# Reshaping a nanobody against peptidyl-prolyl cis-trans isomerase C

The starting design is a nanobody that rests its CDR loops on peptidyl-prolyl cis-trans isomerase C.

Target: MARASARHILVKTREEAEKLKQRLEKGEDFAVLAKKYSLCPSKKQGGDLGEFGPGQMVKAFDDVVFKKALLTIHGPVKTRFGFHLIQTLYRS

Starting nanobody: QVQLVESGGGLVQAGDSLRLSCAASGRTFRISAVAWFRQAPGKEREFVAAITWILGLAYYADSVRGRFTISKDNAKNTVNLRMNSLKSEDTAIYYCAADVRRLSDYIGSENDYDYWGQGTQVTVSS

Computed backbone of the complex, before any changes:
């Protein structure tokens, strides 16, 4: 059964997400930015979501975690909650 | 095969607060969302609030926004509904429900929920 570990930052607008993505790509600490800016309760753990399986997220989020390159910052990914920046840390 | 057990219902006065709990057991790794629904006498069952299982993000019906808070206790596999400023129109049987399919962007339909608890009665006297 496939499993993955990921972290994310959720913000309200695409513009906010794009600005944070640029900061992450310039080397700013993902966990620090998540704690400061994310709208998700996972901000308390630096955006870390722990381990989960396929189908527990909406398709757009799920596709990033299970199909796209590891360790790269992906997004913005739109959901009903806002815009996500997603980094998949490992998958099995 | 998810089992859900609600608790915390009771008789309270208008303006009071009450906390409902939903304990999930079984194959909880399959859960994508948990929701509370309610059914008042003579009415159809209506959505109250939902929380996504992994992200912990909440969504509320307009009638309860600002008064009710849904949360998840990961250590206990429980979902809580804190109900503040209760009104007589909140009187209903409250049901916990779990979605074990792909999480939909459309989270408020009872047809998306596969497993249901037996309900807990909340009665708000004026």
């Amino acid at each position: 059964m496939a499993r993955a570990s990921a972290r994310h930052i959720l913000v309200k607008t695409r513009e906010e997400a794009e600005k944070l993505k640029q900061r992450l790509e310039k080397g700013e600490d993902f966990a620090v930015l998540a704690k400061k800016y994310s709208l998700c309760p996972s901000k308390k753990q630096g955006g870390d979501l722990g381990e989960f399986g396929p189908g527990q997220m909406v398709k757009a989020f799920d596709d990033v975690v299970f199909k796209k390159a590891l360790l790269t910052i992906h997004g913005p990914v739109k959901t009903r909650f806002g815009f996500h920046l997603i980094q998949t840390l490992y998958r099995s | 095969q998810v089992q859900l057990v609600e608790s915390g219902g009771g008789l309270v006065q208008a303006g009071d607060s009450l906390r409902l709990s939903c304990a999930a057991s079984g194959r909880t790794f399959r859960i994508s969302a948990v929701a509370w629904f309610r059914q008042a006498p003579g009415k159809e069952r209506e959505f109250v609030a939902a929380i996504t299982w992994i992200l912990g993000l909440a969504y509320y019906a307009d009638s309860v926004r600002g008064r009710f808070t849904i949360s998840k206790d990961n250590a206990k596999n429980t979902v809580n509904l804190r109900m503040n400023s209760l009104k007589s129109e909140d009187t209903a049987i409250y049901y916990c429900a779990a979605d074990v399919r792909r999480l939909s962007d459309y989270i408020g339909s009872e047809n998306d929920y596969d497993y249901w608890g037996q309900g807990t009665q909340v009665t708000v006297s004026s």

Numbering runs sequentially along each chain, without an antibody scheme. All structures and binding outcomes here are computed predictions, not measurements.

CDR1 lies along target Q56. In CDR2, binder I54, L55 and L57 cover a largely hydrophobic surface including target L49, M57 and F81, while binder Y59 hydrogen-bonds to target R80. CDR3 meets target M57, V58, K59, D62 and R80. Each mutant is compared with the baseline, the best design so far.

## S104Y

Problem: Is the S104Y mutant predicted to bind the target worse?

Solution: Yes, worse. Binder S104 only grazes target V58, and the mutant cannot be placed reliably. Tyrosine may be too bulky here.

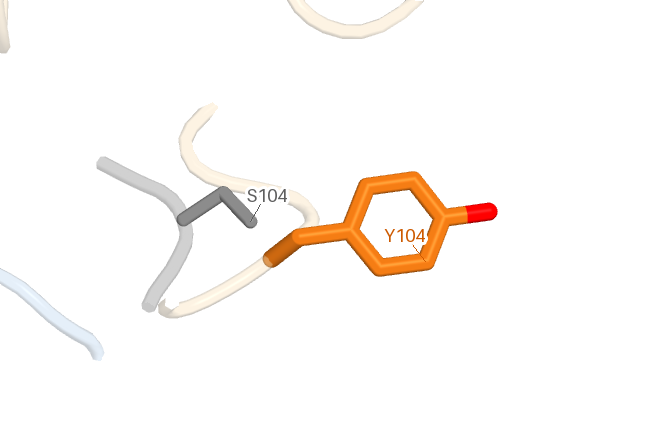
S104Y, with the old side chain gray and the new orange; target residues, blue in close-ups, are too distant to appear. The close-ups each come from a single predicted structure, whose polar contacts are dashed; the text goes by what most predictions agree on, which may be fewer bonds.

## T52S, L55S and D105M

Problem: Following T52S, L55S and D105M, how does binding compare with the baseline?

Solution: It is predicted to be far worse, with no dependable pose. Binder T52 and L55 normally touch target F81 and H8/L49/M57 respectively, and binder D105's backbone bonds to target R80. The serines plausibly sacrifice hydrophobic contact, but no replacement is isolated.

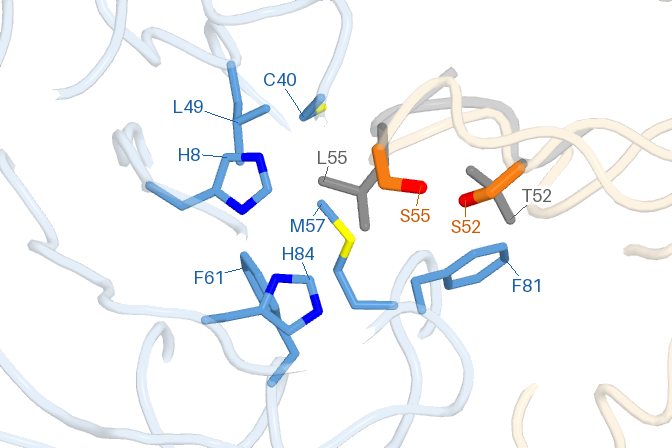
L55S and T52S, overlaid on the baseline pose near target H8, L49, M57 and F81.

## R102Q

Problem: Does the R102Q mutant still hold the target as well?

Solution: Yes, and it is predicted to hold better, becoming the baseline. This CDR3 replacement trades a salt bridge with target D62 for a hydrogen bond to the target M57 backbone, still touching target K59. Binder D105 also gains contact with target R80. The shorter, neutral side chain may let the loop settle closer.

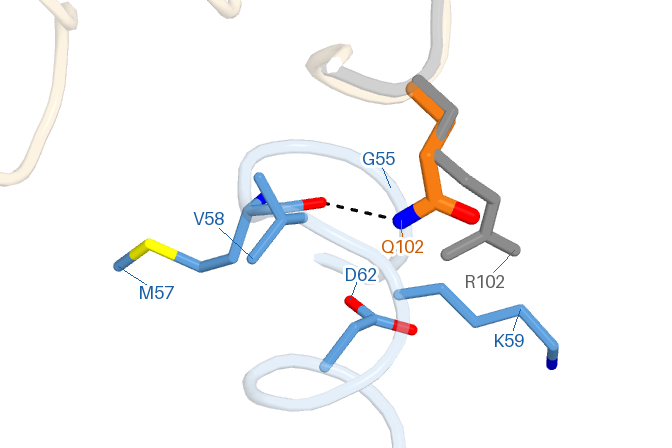
R102Q beside target M57, K59 and D62.

## L55F

Problem: Is L55F expected to weaken binding?

Solution: Yes, greatly. The ring reaches target F61, F81 and H84 but leaves C40. Binder L57 loses target L10 and C40, and binder Y59 its bond to target R80, suggesting that the rigid ring displaces its CDR2 neighbours.

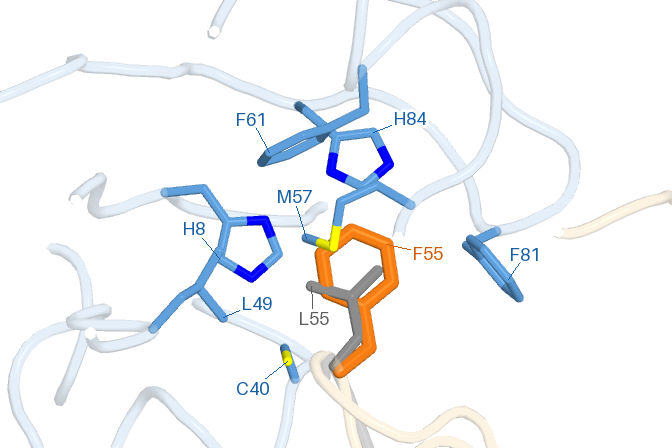
L55F among target H8, C40, F61, F81 and H84.

## L103I

Problem: Following L103I, how does the binder compare with the baseline?

Solution: Predicted binding is worse. Both side chains touch target M57 and V58, but binder Y59's hydrogen bond and D105's packing with target R80 disappear. Branching nearer the backbone may shift CDR3.

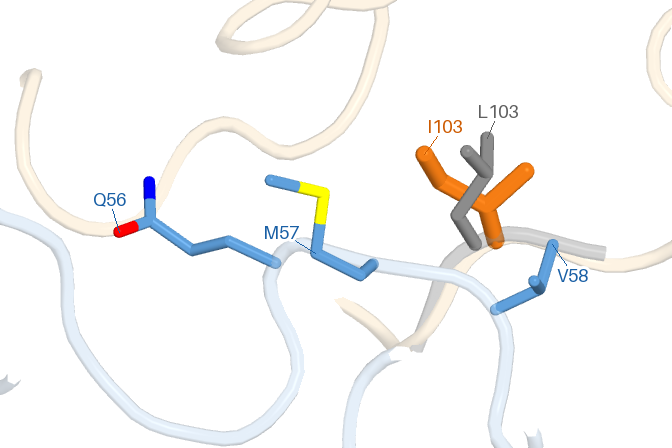
L103I beside target Q56, M57 and V58.

## I31V, L55T and L103F

Problem: With I31V, L55T and L103F, does the nanobody hold on as well?

Solution: No, its predicted hold is far weaker and its placement uncertain. Binder I31 bonds to target Q56 through its backbone, as valine also could. Threonine may underfill the pocket around target L49, and phenylalanine may crowd target M57 and V58, but their effects cannot be separated.

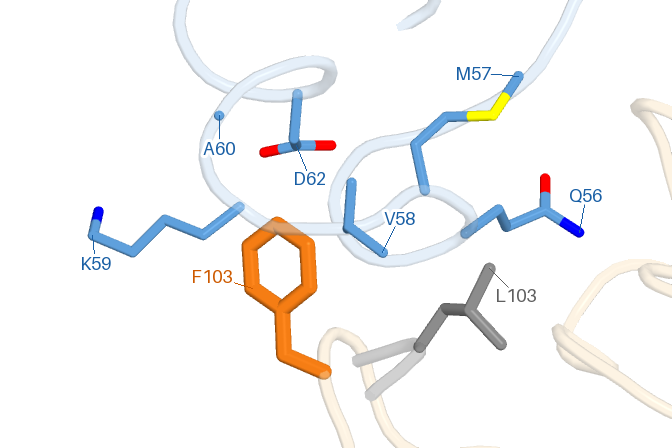
L103F, overlaid on the baseline pose near target M57, V58 and K59.

## F29I, L57I and L103F

Problem: Is the mutant with F29I, L57I and L103F predicted to bind worse?

Solution: Yes, far worse, and no convincing pose emerges. In the baseline, binder F29's backbone bonds to target Q56, and binder L57 touches target L10, C40 and F81. L103F recurs, which makes it suspect without proving it responsible.

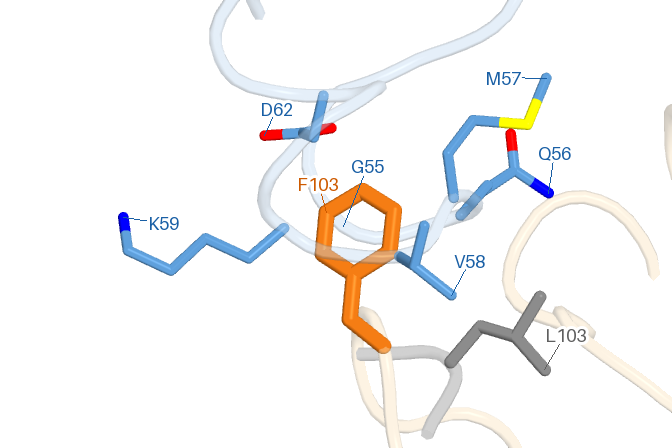
L103F, superimposed on the baseline pose beside target G55, Q56, M57 and V58.

## L57F, Y59F and L103D

Problem: How does binding compare after L57F, Y59F and L103D?

Solution: It is modelled as far weaker. Binder F57 adds target P41, but binder F59, lacking the hydroxyl, leaves target R80 for F81. Binder D103 loses target M57 and V58, a nonpolar patch that probably disfavors charge, though any of these replacements could contribute.

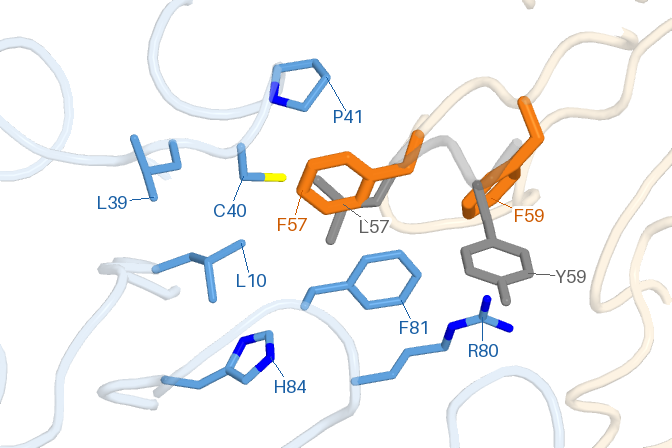
L57F and Y59F near target C40, P41, R80 and F81.

## F29S, L55M and G56L

Problem: Does the binder keep its hold with F29S, L55M and G56L?

Solution: Yes, and predicted binding improves, so all three enter the baseline. Binder M55 keeps leucine's contacts and adds target F61 and H84. Flexible methionine may fit where phenylalanine disturbs its neighbours, although its effect is not isolated. Binder S29 retains the backbone bond to target Q56, and binder L56, like glycine, only brushes target P41.

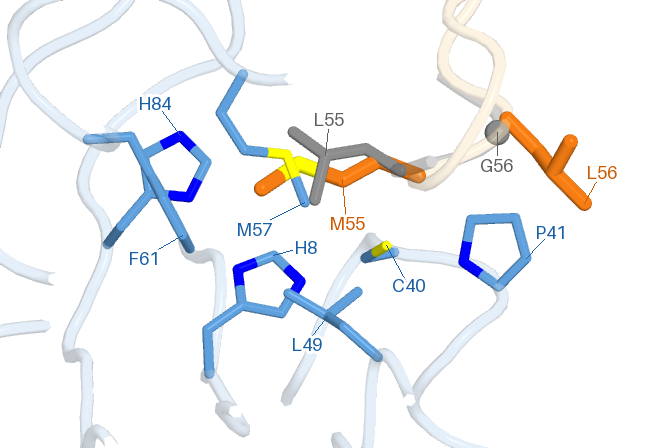
L55M and G56L with target H8, P41, F61 and H84.

## S29N, S32D and L56I

Problem: Are S29N, S32D and L56I together expected to weaken binding?

Solution: Yes, greatly, leaving no trustworthy pose. Binder S29 and S32 normally meet target Q56, while binder L56 skims target P41. A charge at binder position 32 may be costly to bury, but the contacts do not settle the cause.

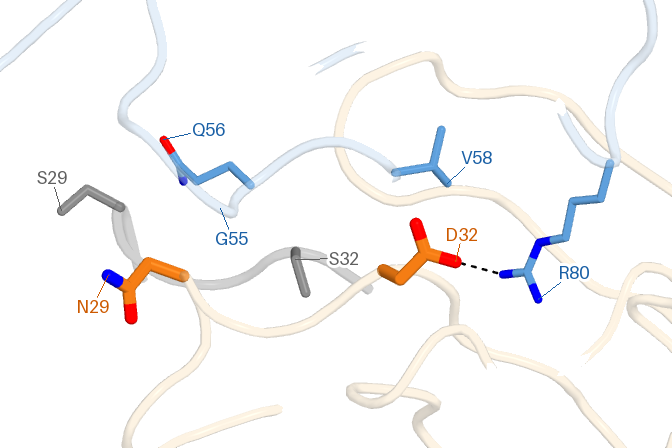
S32D and S29N near target G55, Q56, V58 and R80.

## Y59V

Problem: Following Y59V, how does the binder compare with the baseline?

Solution: It is predicted to bind better, and the replacement is kept. By this stage binder Y59 leans on target R80 without its earlier hydrogen bond. Valine touches both target R80 and F81, suggesting that a compact hydrophobic group suits this end of CDR2.

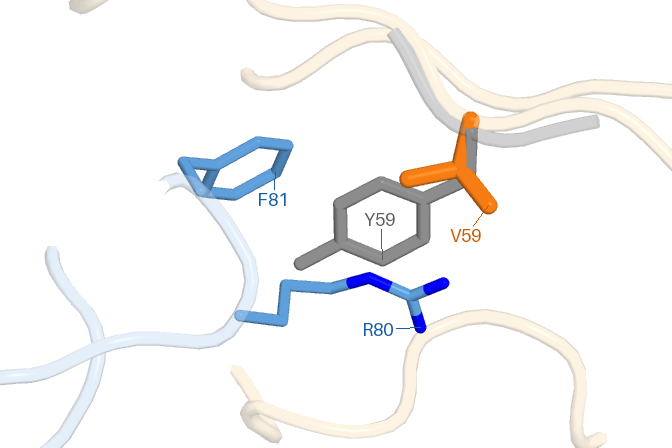
Y59V beside target R80 and F81.

## S29E, S104I and D105L

Problem: Does the mutant with S29E, S104I and D105L hold on as well?

Solution: No, its computed hold is far weaker. Binder D105 touches target V58 and T79 and hydrogen-bonds with target R80, whereas leucine scarcely reaches R80. Binder I104 finds no lasting partner, and binder E29 and I31 lack the backbone bonds to target Q56. Losses in both loops probably contribute.

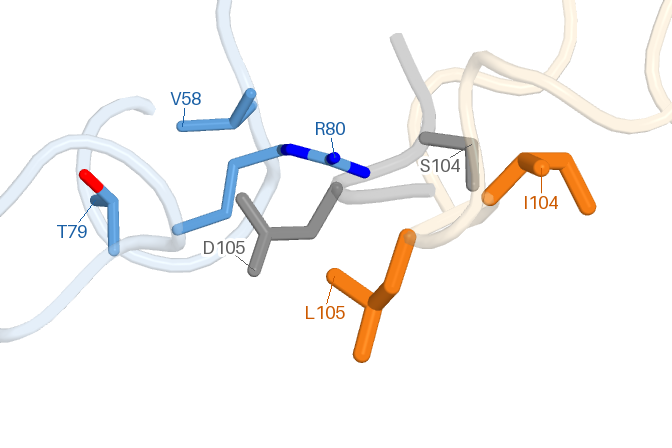
D105L and S104I near target V58, T79 and R80.

## L103I with M55 and V59 present

Problem: Is L103I predicted to bind worse on this baseline?

Solution: Yes, far worse. Binder L103 now also touches target Q56 and makes a backbone-to-backbone hydrogen bond with target G55. Isoleucine keeps only target M57 and V58, so the larger penalty may reflect having more to lose.

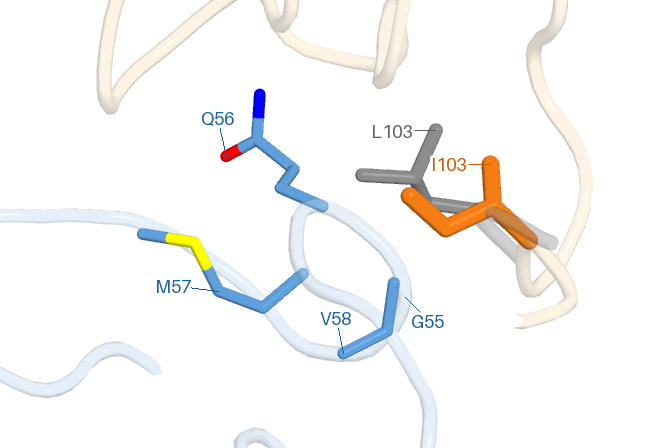
L103I with target G55, Q56, M57 and V58.

## I54P, L56F and L103Y

Problem: How does binding compare following I54P, L56F and L103Y?

Solution: It is predicted to be much poorer, with the pose unresolved. Binder I54 normally covers target L49, F52, Q56 and M57, and binder L56 now rests on target P41. Proline may distort CDR2, or the rings at binder positions 56 and 103 may crowd the interface.

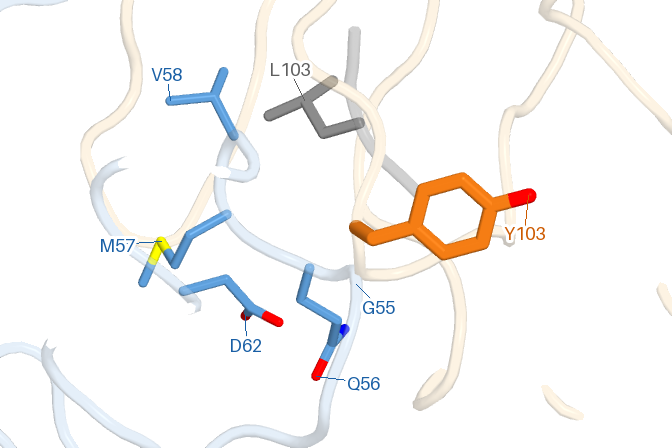
L103Y, overlaid on the baseline pose near target G55, M57 and V58.

## W53P, Y106F and I107L

Problem: With W53P, Y106F and I107L, does the nanobody hold on as before?

Solution: No, it is expected to hold far less well. Binder F106 gains target R80 and F81, and binder residue 107 shifts from F81 to R80. However, binder I54 loses target L49 and F52, and binder I31 its bond to target Q56. Although binder W53 hardly meets the target, it may support the loop's shape.

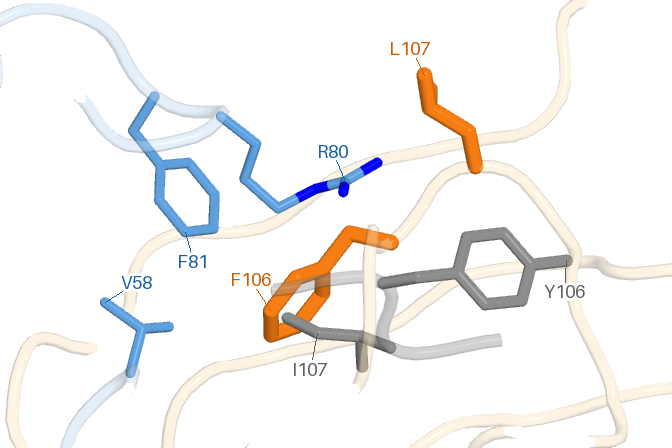
Y106F and I107L near target V58, R80 and F81.

## L57P

Problem: Is the L57P mutant predicted to bind worse?

Solution: Yes, far worse, and it cannot be positioned with confidence. Binder L57 nestles against target L10, C40 and F81. Proline probably gives up that reach while constraining the CDR2 backbone.

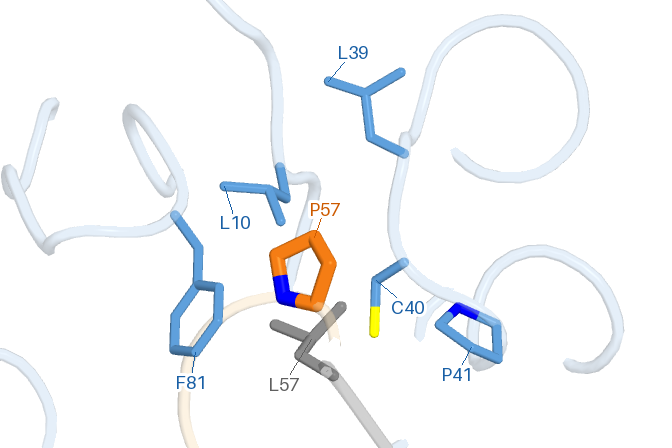
L57P, overlaid on the baseline pose near target L10, C40 and F81.

## The resulting design

The best design carries F29S, L55M, G56L, Y59V and R102Q. It is predicted to bind far better than the start, with a confidently modelled interface.

Final nanobody: QVQLVESGGGLVQAGDSLRLSCAASGRTSRISAVAWFRQAPGKEREFVAAITWIMLLAVYADSVRGRFTISKDNAKNTVNLRMNSLKSEDTAIYYCAADVRQLSDYIGSENDYDYWGQGTQVTVSS

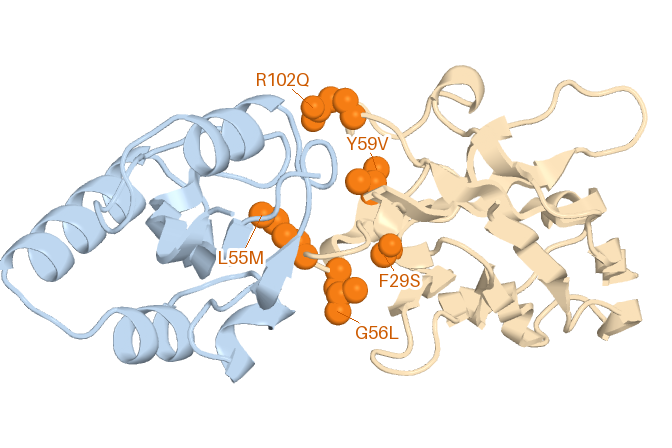
The final complex, with the target pale blue, the binder pale orange and side chains that differ from the start as orange spheres.

## What this target wants

The predictions favor an aliphatic CDR2: binder I54 against target F52, flexible M55 reaching target F61 and H84, L57 against target L10 and C40, and compact V59 beside target R80 and F81. In CDR3 they favor neutral, polar Q102 bonding to the target backbone, leucine at 103 over target M57 and V58, and D105 hydrogen-bonding with target R80. CDR1 holds target Q56 largely through its backbone.

Judged singly, the binder replacements to avoid are L55F, L57P, L103I and S104Y. Small polar residues at 55, aromatic or charged ones at 103, nonpolar ones at 105 and proline at 53 or 54 also fare poorly, though only in combinations. Added contact appears useful only when neighbouring residues can keep their fit.